Mutating an antibody Fv against an Arthrobacter CdiI protein

A histidine on one of the target's helices lay at the heart of the site, with the antibody's heavy-chain loops gathered around it. The target was a CdiI immunity protein domain-containing protein from Arthrobacter, possibly a single domain of it.

Target sequence: MSVEWDAQQRDVVELVHSDGFQPWEVWVEYIAVAGNASEKAVADYIFGRGDLPQLERDLLDEGLKSLVEKEWDDQLPRFFQHVTRTNTGLEDR

Starting Fv: VH: QVQLVQSGAELKKPGSSVKVSCKASGYTSIYDIINWVKQAPGQGLEWIGRINLEGTYIHYNQDFKDKATLTVDKSTNTAYMELSSLRSEDTAVYYCARIQRRVLYDWGQGTLVTVSS VL: DIQMTQSPSTLSASVGDRVTITCKASENINKWLSWYQQKPGKAPKLLIYGASNLQTGVPSRFSGSGSGTDFTLTISSLQPDDFATYYCGQGYSSDSTFGQGTKVEVK

Modelled complex:
């Protein structure tokens, strides 16, 4: 992937840094939804240093949503309201 | 249990620069995220930006992107904020704080920067 | 940016009083609201996160409520240690913003 972050990765990087999540916390929830990437690969992705295949990115999003919902009683921050996977699919122009 | 210890007070002339340090100790990680906050005399709190202790992520309040520069020395777990082209309105106490659950949990003691001609 | 407006700016109260401070957000921030206490010469201290969750070590006389745009901090029976300035802060957006503060002072 490019050095620049796409919208999906940018949202994840911003969430992790504005919330203060540690990589191990994110990875545990990602594994719980059948993620296959290593903790290092996930850490590299969420800190903006690396890439993940689209399936793994989508599973990570599910893990992150679960992590946020467990901490904040299902109150999601603005990031998830600005970007949706459905809208990205509809933009197949 | 994270402790944030900041450098001491600074008295500066207009046009100069200052670099404030924030050393993290205790149960720290290179993935910890340090935020910087300004409090002008008798005023409220204004967020400047954040940086991780790895030095790979920085996010600025747009109002401060031309004033503040955030850096880290990960070998010493120390975050830095440099303020450039100092003016009298930069006189303030500057805090570093660690973010968790989108709130600022652990705060440094503050660094008074006074800009006086 | 999300503007946070506190009221009142200053509040005079006596020990034993019930104190209520309000914070209004310029847009819906769900429950992503925190309250901080600051005494002169000291750093702010977190009191409440997620609108209503009391931080460890904070006395039970402090409570928070609200969701959306309107939030309150309540001190059920003011103690001498509670004379301070209180700030709300939002964590809904990537850029943190704070209310202008409410000073609680001796009547």
């Amino acid at each position: 992937m490019s050095v620049e972050w796409d919208a999906q990765q940018r949202d994840v990087v911003e969430l992790v840094h504005s919330d203060g999540f540690q990589p191990w916390e994110v990875w545990v929830e990602y594994i719980a939804v059948a993620g296959n990437a290593s903790e290092k690969a996930v850490a590299d992705y969420i800190f903006g240093r690396g890439d993940l295949p689209q399936l793994e990115r989508d599973l990570l999003d599910e893990g992150l949503k679960s992590l946020v919902e467990k901490e904040w009683d299902d109150q999601l921050p603005r990031f998830f309201q600005h970007v949706t996977r459905t809208n990205t699919g509809l933009e197949d122009r | 249990q994270v402790q944030l210890v900041q450098s001491g007070a600074e008295l500066k002339k207009p046009g100069s620069s200052v670099k404030v340090s924030c050393k993290a100790s205790g149960y720290t990680s290179i993935y910890d995220i340090i935020n910087w906050v300004k409090q002008a005399p008798g005023q409220g709190l204004e967020w400047i930006g954040r940086i991780n202790l790895e030095g790979t992520y920085i996010h600025y309040n747009q109002d401060f992107k031309d004033k503040a520069t955030l850096t880290v020395d990960k070998s010493t777990n120390t975050a830095y904020m440099e303020l450039s082209s100092l003016r009298s309105e930069d006189t303030a106490v500057y805090y570093c704080a660690r973010i968790q659950r989108r709130v600022l949990y652990d705060w440094g003691q503050g660094t008074l920067v006074t800009v006086s001609s | 940016d999300i503007q946070m407006t506190q009221s009142p700016s200053t509040l005079s109260a006596s020990v034993g009083d019930r104190v209520t401070i309000t914070c209004k957000a310029s847009e819906n921030i769900n429950k992503w609201l925190s309250w901080y206490q600051q005494k002169p010469g000291k750093a702010p201290k977190l009191l409440i996160y997620g609108a209503s969750n009391l931080q460890t070590g904070v006395p039970s006389r402090f409570s928070g409520s609200g969701s959306g745009t309107d939030f309150t901090l309540t001190i059920s029976s003011l103690q001498p240690d509670d004379f301070a300035t209180y700030y709300c802060g939002q964590g809904y957006s990537s850029d943190s913003t704070f209310g202008q503060g409410t000073k609680v002072e001796v009547k």

All structures and binding effects here were computed, and only experiments could confirm them. Binder residues carry H: for the heavy chain or L: for the light chain, numbered sequentially along each. Unprefixed residues, such as that histidine, H17, belong to the target. Each trial mutated the baseline, the best design up to that point, and was compared with it.

1. H:R101M replaced a CDR-H3 arginine that made a backbone hydrogen bond with D19 and lay against E71. The predicted outcome was a loss, and the baseline stayed. The variant could not be placed reliably on the target. Methionine kept a long side chain but dropped the positive charge, which probably suited this acidic patch.

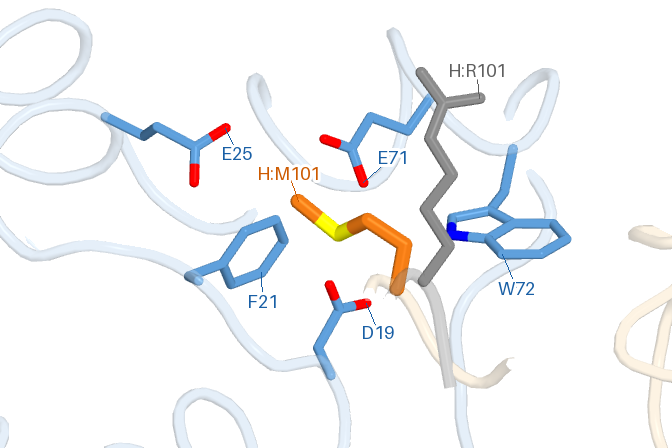
H:R101M overlaid on the baseline pose near D19, E25 and E71, with the old side chain gray, the new one orange and target residues blue. Dashes in these pictures mark polar contacts in a single prediction; a bond that most other predictions lack is treated as absent in the text.

2. H:R50G removed a CDR-H2 side chain that rested on H17 and S18. Predicted binding weakened, and the mutation was dropped. No dependable binding arrangement emerged. Glycine may have left a gap against the helix or loosened the loop.

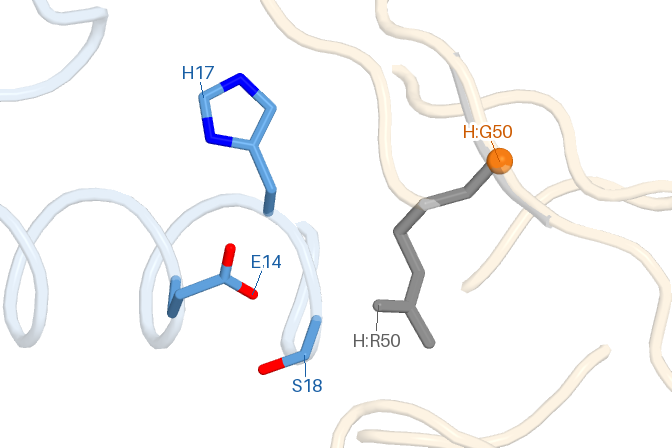
H:R50G overlaid on the baseline pose beside E14, H17 and S18.

3. This trial combined H:Y31V, H:Y57M, H:R102S and L:S93T. H:Y31 had touched P23 and F47, while H:Y57 covered V13, E14 and H17 and hydrogen-bonded to E14. H:R102 met D19 and P77, and L:S93 grazed R78. Modelled recognition was poorer, so the set was discarded. The pose was uncertain. Shrinking several contact residues probably cost surface fit, though none could be singled out.

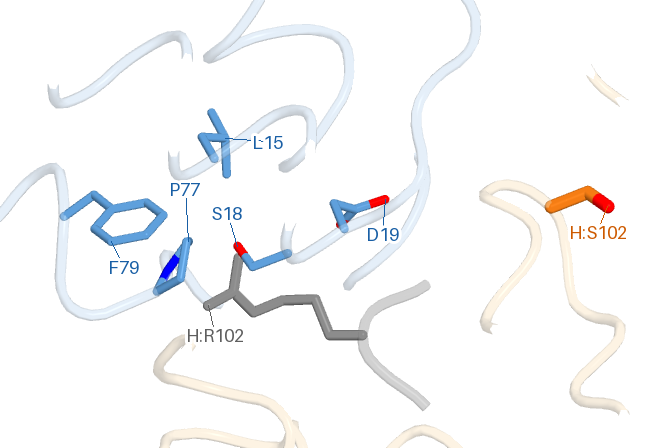
H:R102S overlaid on the baseline pose near S18, D19 and P77.

4. L:N30K, L:Y92S and L:S94K came together. L:N30 had brushed Q75, L76 and Q81, and L:S94 lay on F79. L:Y92 rested on P77 and R78, hydrogen-bonding to R78 and Q81. The calculation suggested essentially unchanged binding, and the baseline stood. In a shifted pose, L:S92 had no lasting contact and L:K30 skimmed W72. Salt bridges joined L:K94 to E14, H:R101 to E25 and H:R102 to E71, perhaps offsetting the lost packing.

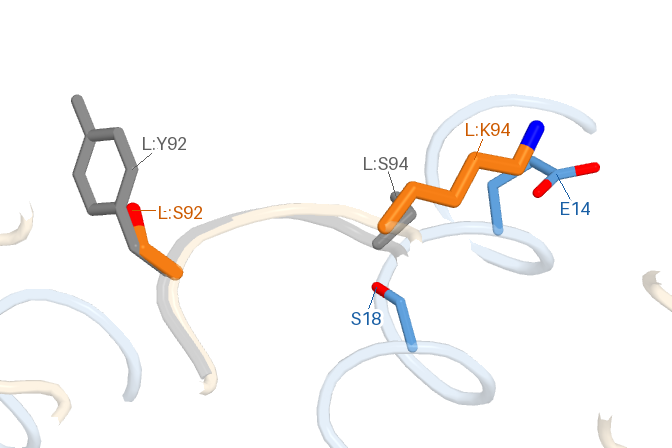
L:Y92S and L:S94K near E14 and S18, with the old binder overlaid on the new pose.

5. H:S29V, H:Y31D and L:S93G altered a serine hydrogen-bonded to Q22, the tyrosine on P23 and F47, and the serine grazing R78. The computed result was a loss, and none was kept. Their new contacts could not be established. Aspartate seemed a poor partner for proline and phenylalanine, but the other mutations may have contributed.

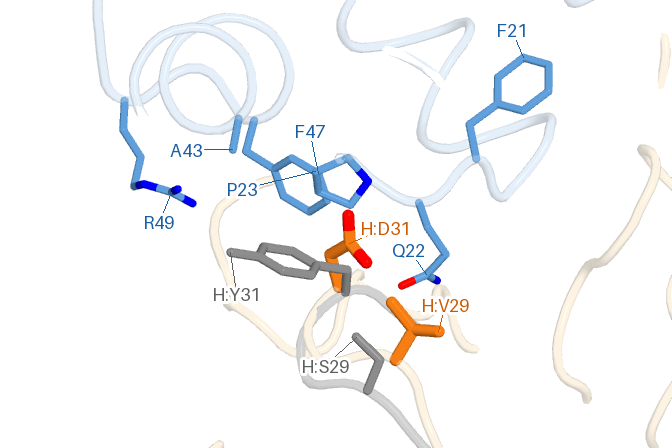
H:Y31D and H:S29V overlaid on the baseline pose near Q22, P23 and F47.

6. H:Y31L changed only the CDR-H1 tyrosine lying on P23 and F47. Binding was predicted to weaken, leaving the baseline in place. The model found no convincing pose. Hydrophobicity alone was apparently insufficient, perhaps because branched leucine lacked tyrosine's flat face and reach.

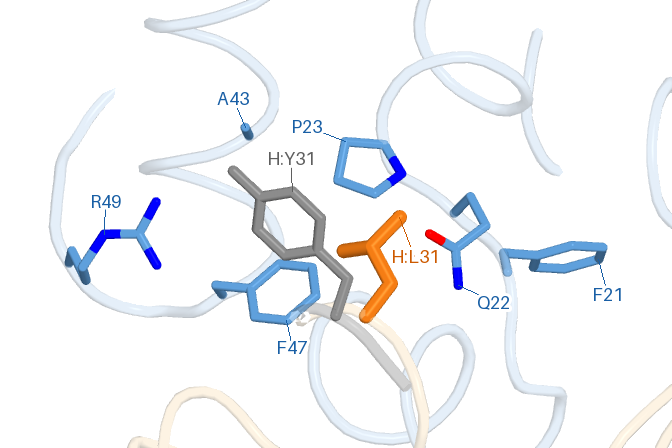
H:Y31L overlaid on the baseline pose beside P23, A43 and F47.

7. H:R50N put a short, neutral amide in place of the arginine against H17 and S18. Predicted recognition was poorer, and the arginine stayed. The binding geometry was unresolved. Together with the glycine result, this suggested that the position needed length, positive charge or both.

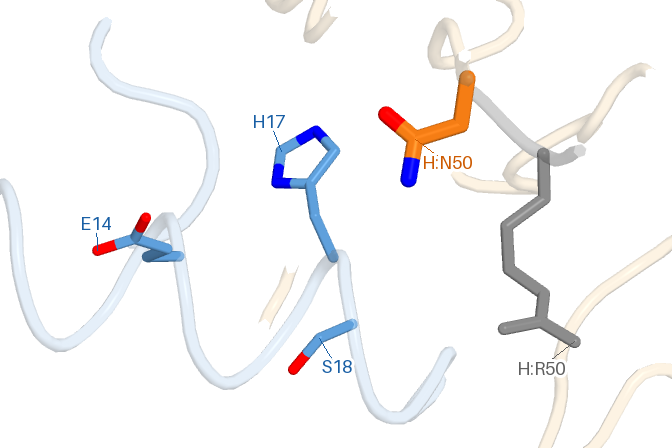
H:R50N beside E14, H17 and S18.

8. H:D32S replaced a CDR-H1 aspartate that hydrogen-bonded to Q22. The calculation pointed to better binding, and this became the baseline. H:S32 made no persistent contact, and H:S29 also lost its bond to Q22, while H:T56 gained one to the F47 backbone. Removing a negative charge near an acidic target may have outweighed the lost bonds.

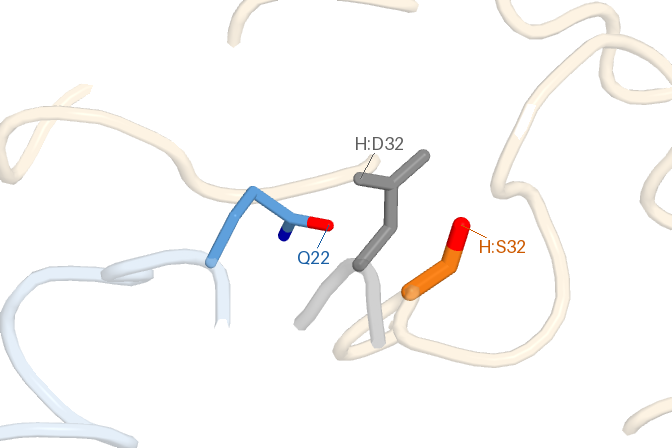
H:D32S next to Q22.

9. H:Q100V changed a CDR-H3 glutamine that only brushed D19 and G20. Against the new baseline, the predicted outcome was a loss, so it was set aside. Valine brushed the same residues, and H:R101 gained packing against E71. These contacts did not explain the decline.

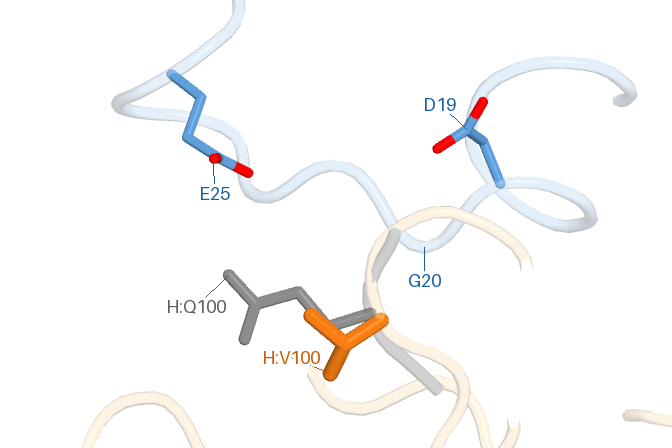
H:Q100V near D19, G20 and E25.

10. H:Y31F was joined by L:N28V and L:N30K. The tyrosine now lay on P23, A43 and F47, whereas L:N28 had no regular contact and L:N30 grazed Q75. Predicted binding weakened sharply, and the baseline held. No trustworthy pose was obtained. The tyrosine's hydroxyl may have mattered, but the light-chain mutations prevented a clean test.

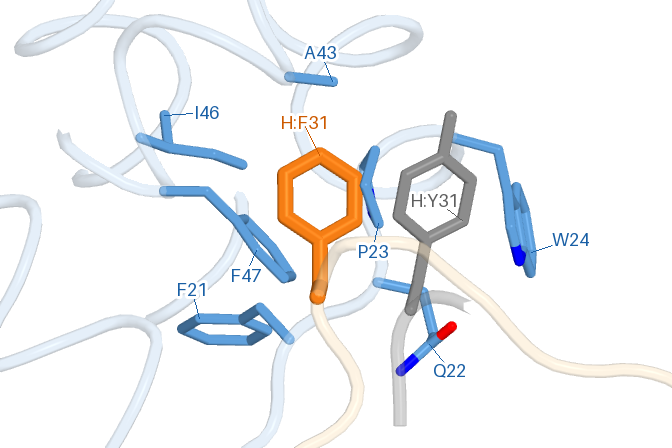
H:Y31F overlaid on the baseline pose near P23, A43 and F47.

11. H:Y31R alone replaced the ring against P23, A43 and F47. Modelled recognition was far poorer, and the tyrosine was retained. The variant's placement was uncertain. A flexible, charged side chain probably fitted this nonpolar patch badly, even on an acidic target.

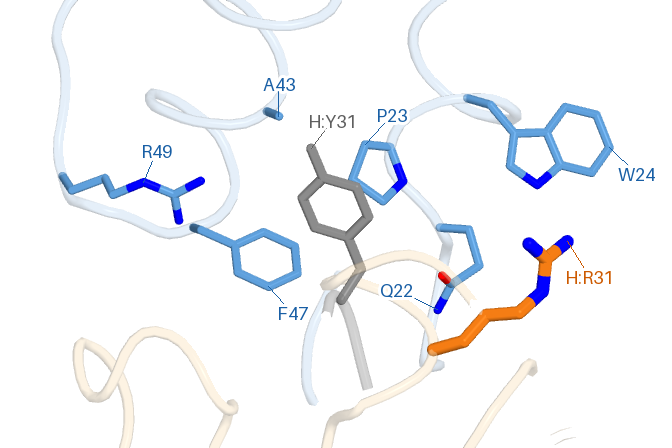
H:Y31R overlaid on the baseline pose near P23, F47 and R49.

12. L:S94K lengthened a CDR-L3 serine that by now just skimmed E14 and S18. The calculation suggested about the same binding, and the baseline was unchanged. Lysine lay against E14 and F79. Elsewhere, H:R102 gained contact with S18, L:K31 with D74 and L:Y92 with P77, while H:E54 lost its packing on R49. The gains and losses may have cancelled.

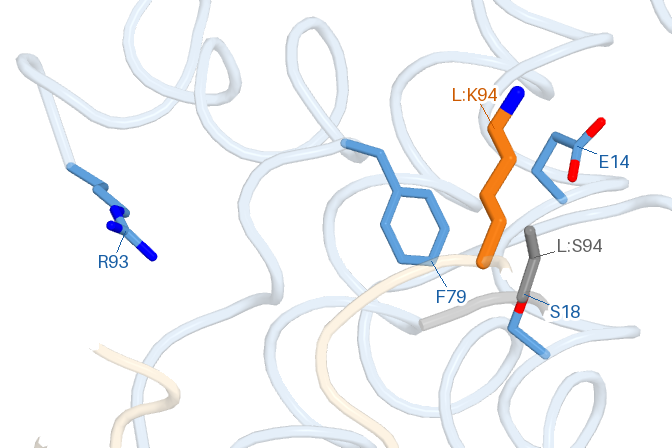
L:S94K beside E14, S18 and F79.

13. This trial grouped H:Y31N, H:I99V, L:N30D and L:S94D. H:Y31 had covered P23, A43 and F47. The others made only glancing contacts: H:I99 with H17 through G20, L:N30 with Q75, and L:S94 with E14 and S18. The predicted outcome was a large loss, and all were discarded. No reliable pose remained. Losing the ring and adding acids, one near E14, were plausible but inseparable causes.

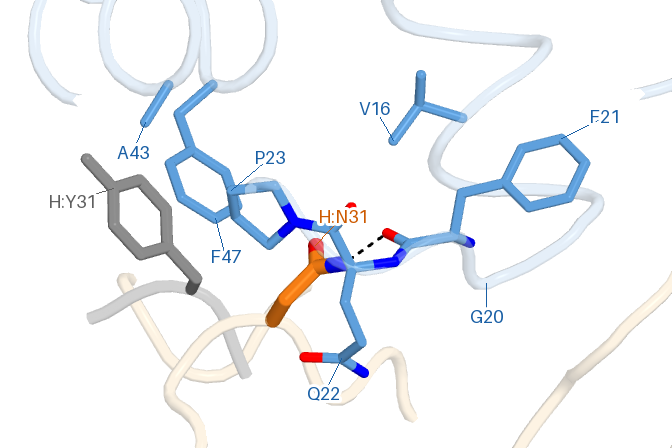
H:Y31N near P23, A43 and F47.

14. H:I30L swapped isomers at a CDR-H1 position with no consistent target contact. Predicted binding held steady, and isoleucine stayed. Leucine made no consistent contact either, so the interface probably had little to respond to.

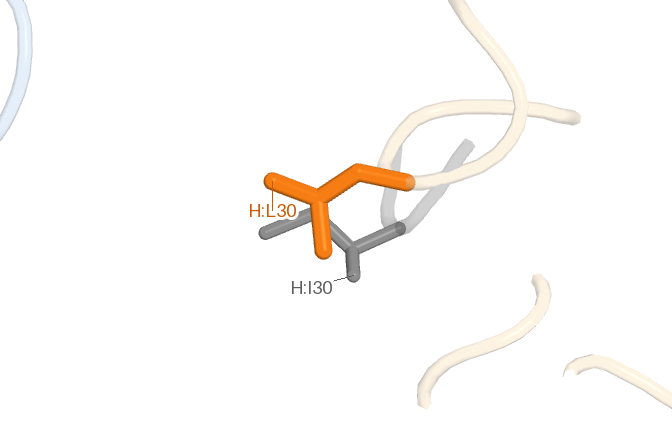
H:I30L, with no target residue close enough to be drawn.

15. H:Y27N, H:S32N, H:E54F and L:S94K were combined. H:Y27 and H:S32 had no stable contacts, H:E54 lay against R49, and L:S94 skimmed E14 and S18. Modelled recognition was far better, making this the baseline. The pose shifted, with H:F54 against F47 and R49, and L:K94 against E14, D92 and R93. Neither asparagine engaged the target. H:I33 reached F47, L:K31 reached W72, and H:Y31 gained a backbone hydrogen bond to Q22. Aromatic packing and a more positive binder plausibly helped. L:S94K alone had made little difference, and the other mutations were not isolated.

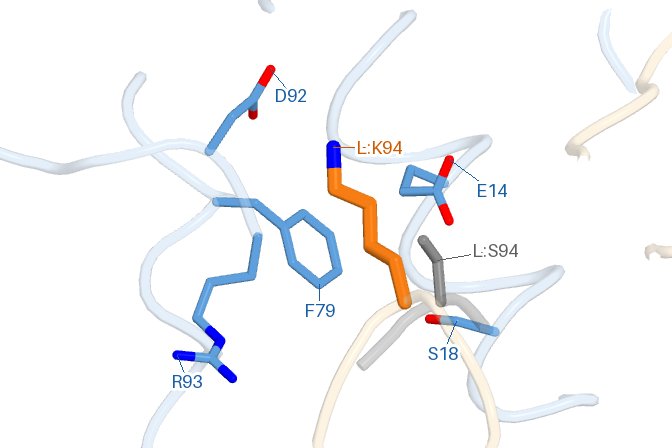
L:S94K near E14, D92 and R93.

16. H:S29G, H:Q100V and L:Y49F followed. H:S29 had grazed Q22, H:Q100 had brushed D19, G20 and Q22, and the framework residue L:Y49 no longer had a steady contact. The calculation suggested better binding, and all three were carried forward. The pose moved again, placing H:V100 against Q22, F80 and V83, L:F49 against R78 and F80, and H:G29 lightly by N87 and T88. H:V2 met T84 and H:I30 met E91. H:Y31 traded its bond to Q22 for one to D44, and H:R50 lost its packing on H17. Valine, unfavorable alone in trial 9, now had nonpolar partners, which may explain the difference, though credit belonged to the combination.

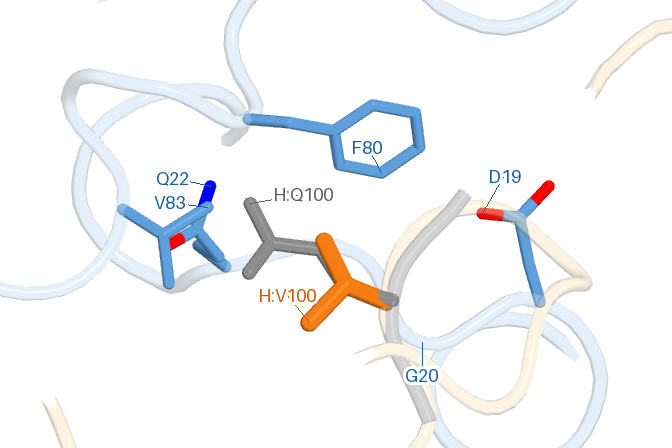
H:Q100V near Q22, F80 and V83, with the old binder overlaid on the new pose.

17. H:Y31N alone replaced a tyrosine that now touched P23, A43, D44, F47 and L90 and hydrogen-bonded to D44. The predicted outcome was a loss, and the baseline stayed. Asparagine only grazed P23 and F47, and the contacts of H:V2 with T84 and H:I30 with E91 disappeared. It was probably too short to fill the tyrosine's place.

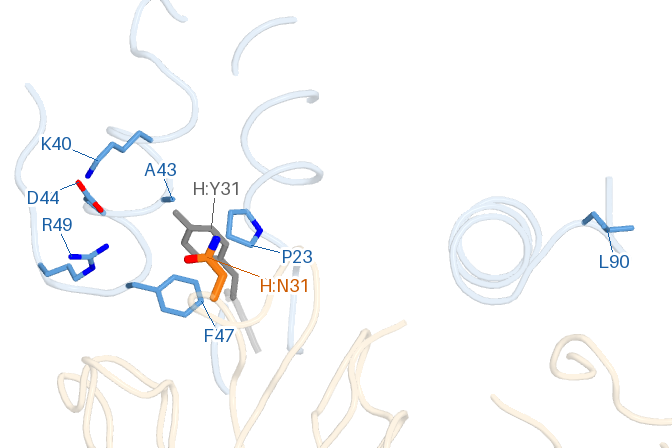
H:Y31N near P23, D44, F47 and L90.

The best design came from trial 16, with a confidently modelled interface and far better predicted binding than the start. It carried H:Y27N, H:S29G, H:D32N, H:E54F, H:Q100V, L:Y49F and L:S94K.

Final Fv: VH: QVQLVQSGAELKKPGSSVKVSCKASGNTGIYNIINWVKQAPGQGLEWIGRINLFGTYIHYNQDFKDKATLTVDKSTNTAYMELSSLRSEDTAVYYCARIVRRVLYDWGQGTLVTVSS VL: DIQMTQSPSTLSASVGDRVTITCKASENINKWLSWYQQKPGKAPKLLIFGASNLQTGVPSRFSGSGSGTDFTLTISSLQPDDFATYYCGQGYSKDSTFGQGTKVEVK

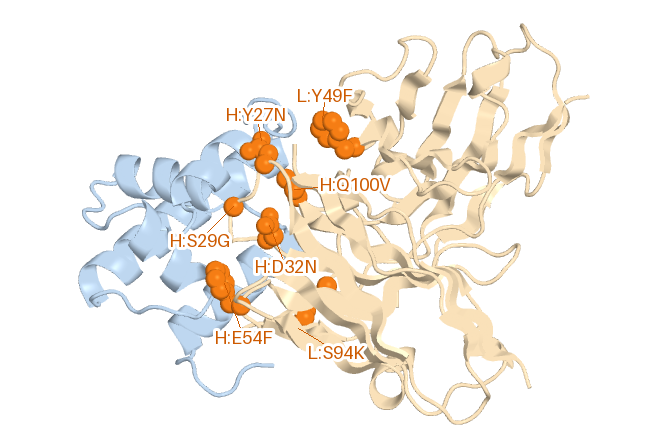
The final complex, with the target pale blue, the binder pale orange and side chains that differ from the start as orange spheres.

The predictions favored tyrosine at H:31 above all, covering P23, A43 and F47 and bonding to D44. Every variant that replaced it fared worse. They also favored arginine at H:101, which ended in a salt bridge with E25, and at H:50, although its role in the final pose was unclear.

Other preferences rested on modelled contacts and combined mutations. H:R102 paired with D19 and E71. H:I33, H:N52 and H:Y57 enclosed H17, and aromatic H:F54 lay on F47 and R49. Nonpolar H:V100, H:V103 and L:F49 gathered around F80 with H:Y105, while L:K31, L:W32 and L:Y92 covered W72.

Overall, the predictions favored rings and nonpolar side chains against F47 and F80, positive charge toward the acidic patches, and a neutral residue at H:32. They argued against replacing H:Y31, shortening H:R50, neutralizing H:R101, or introducing H:V100 without nonpolar partners in reach.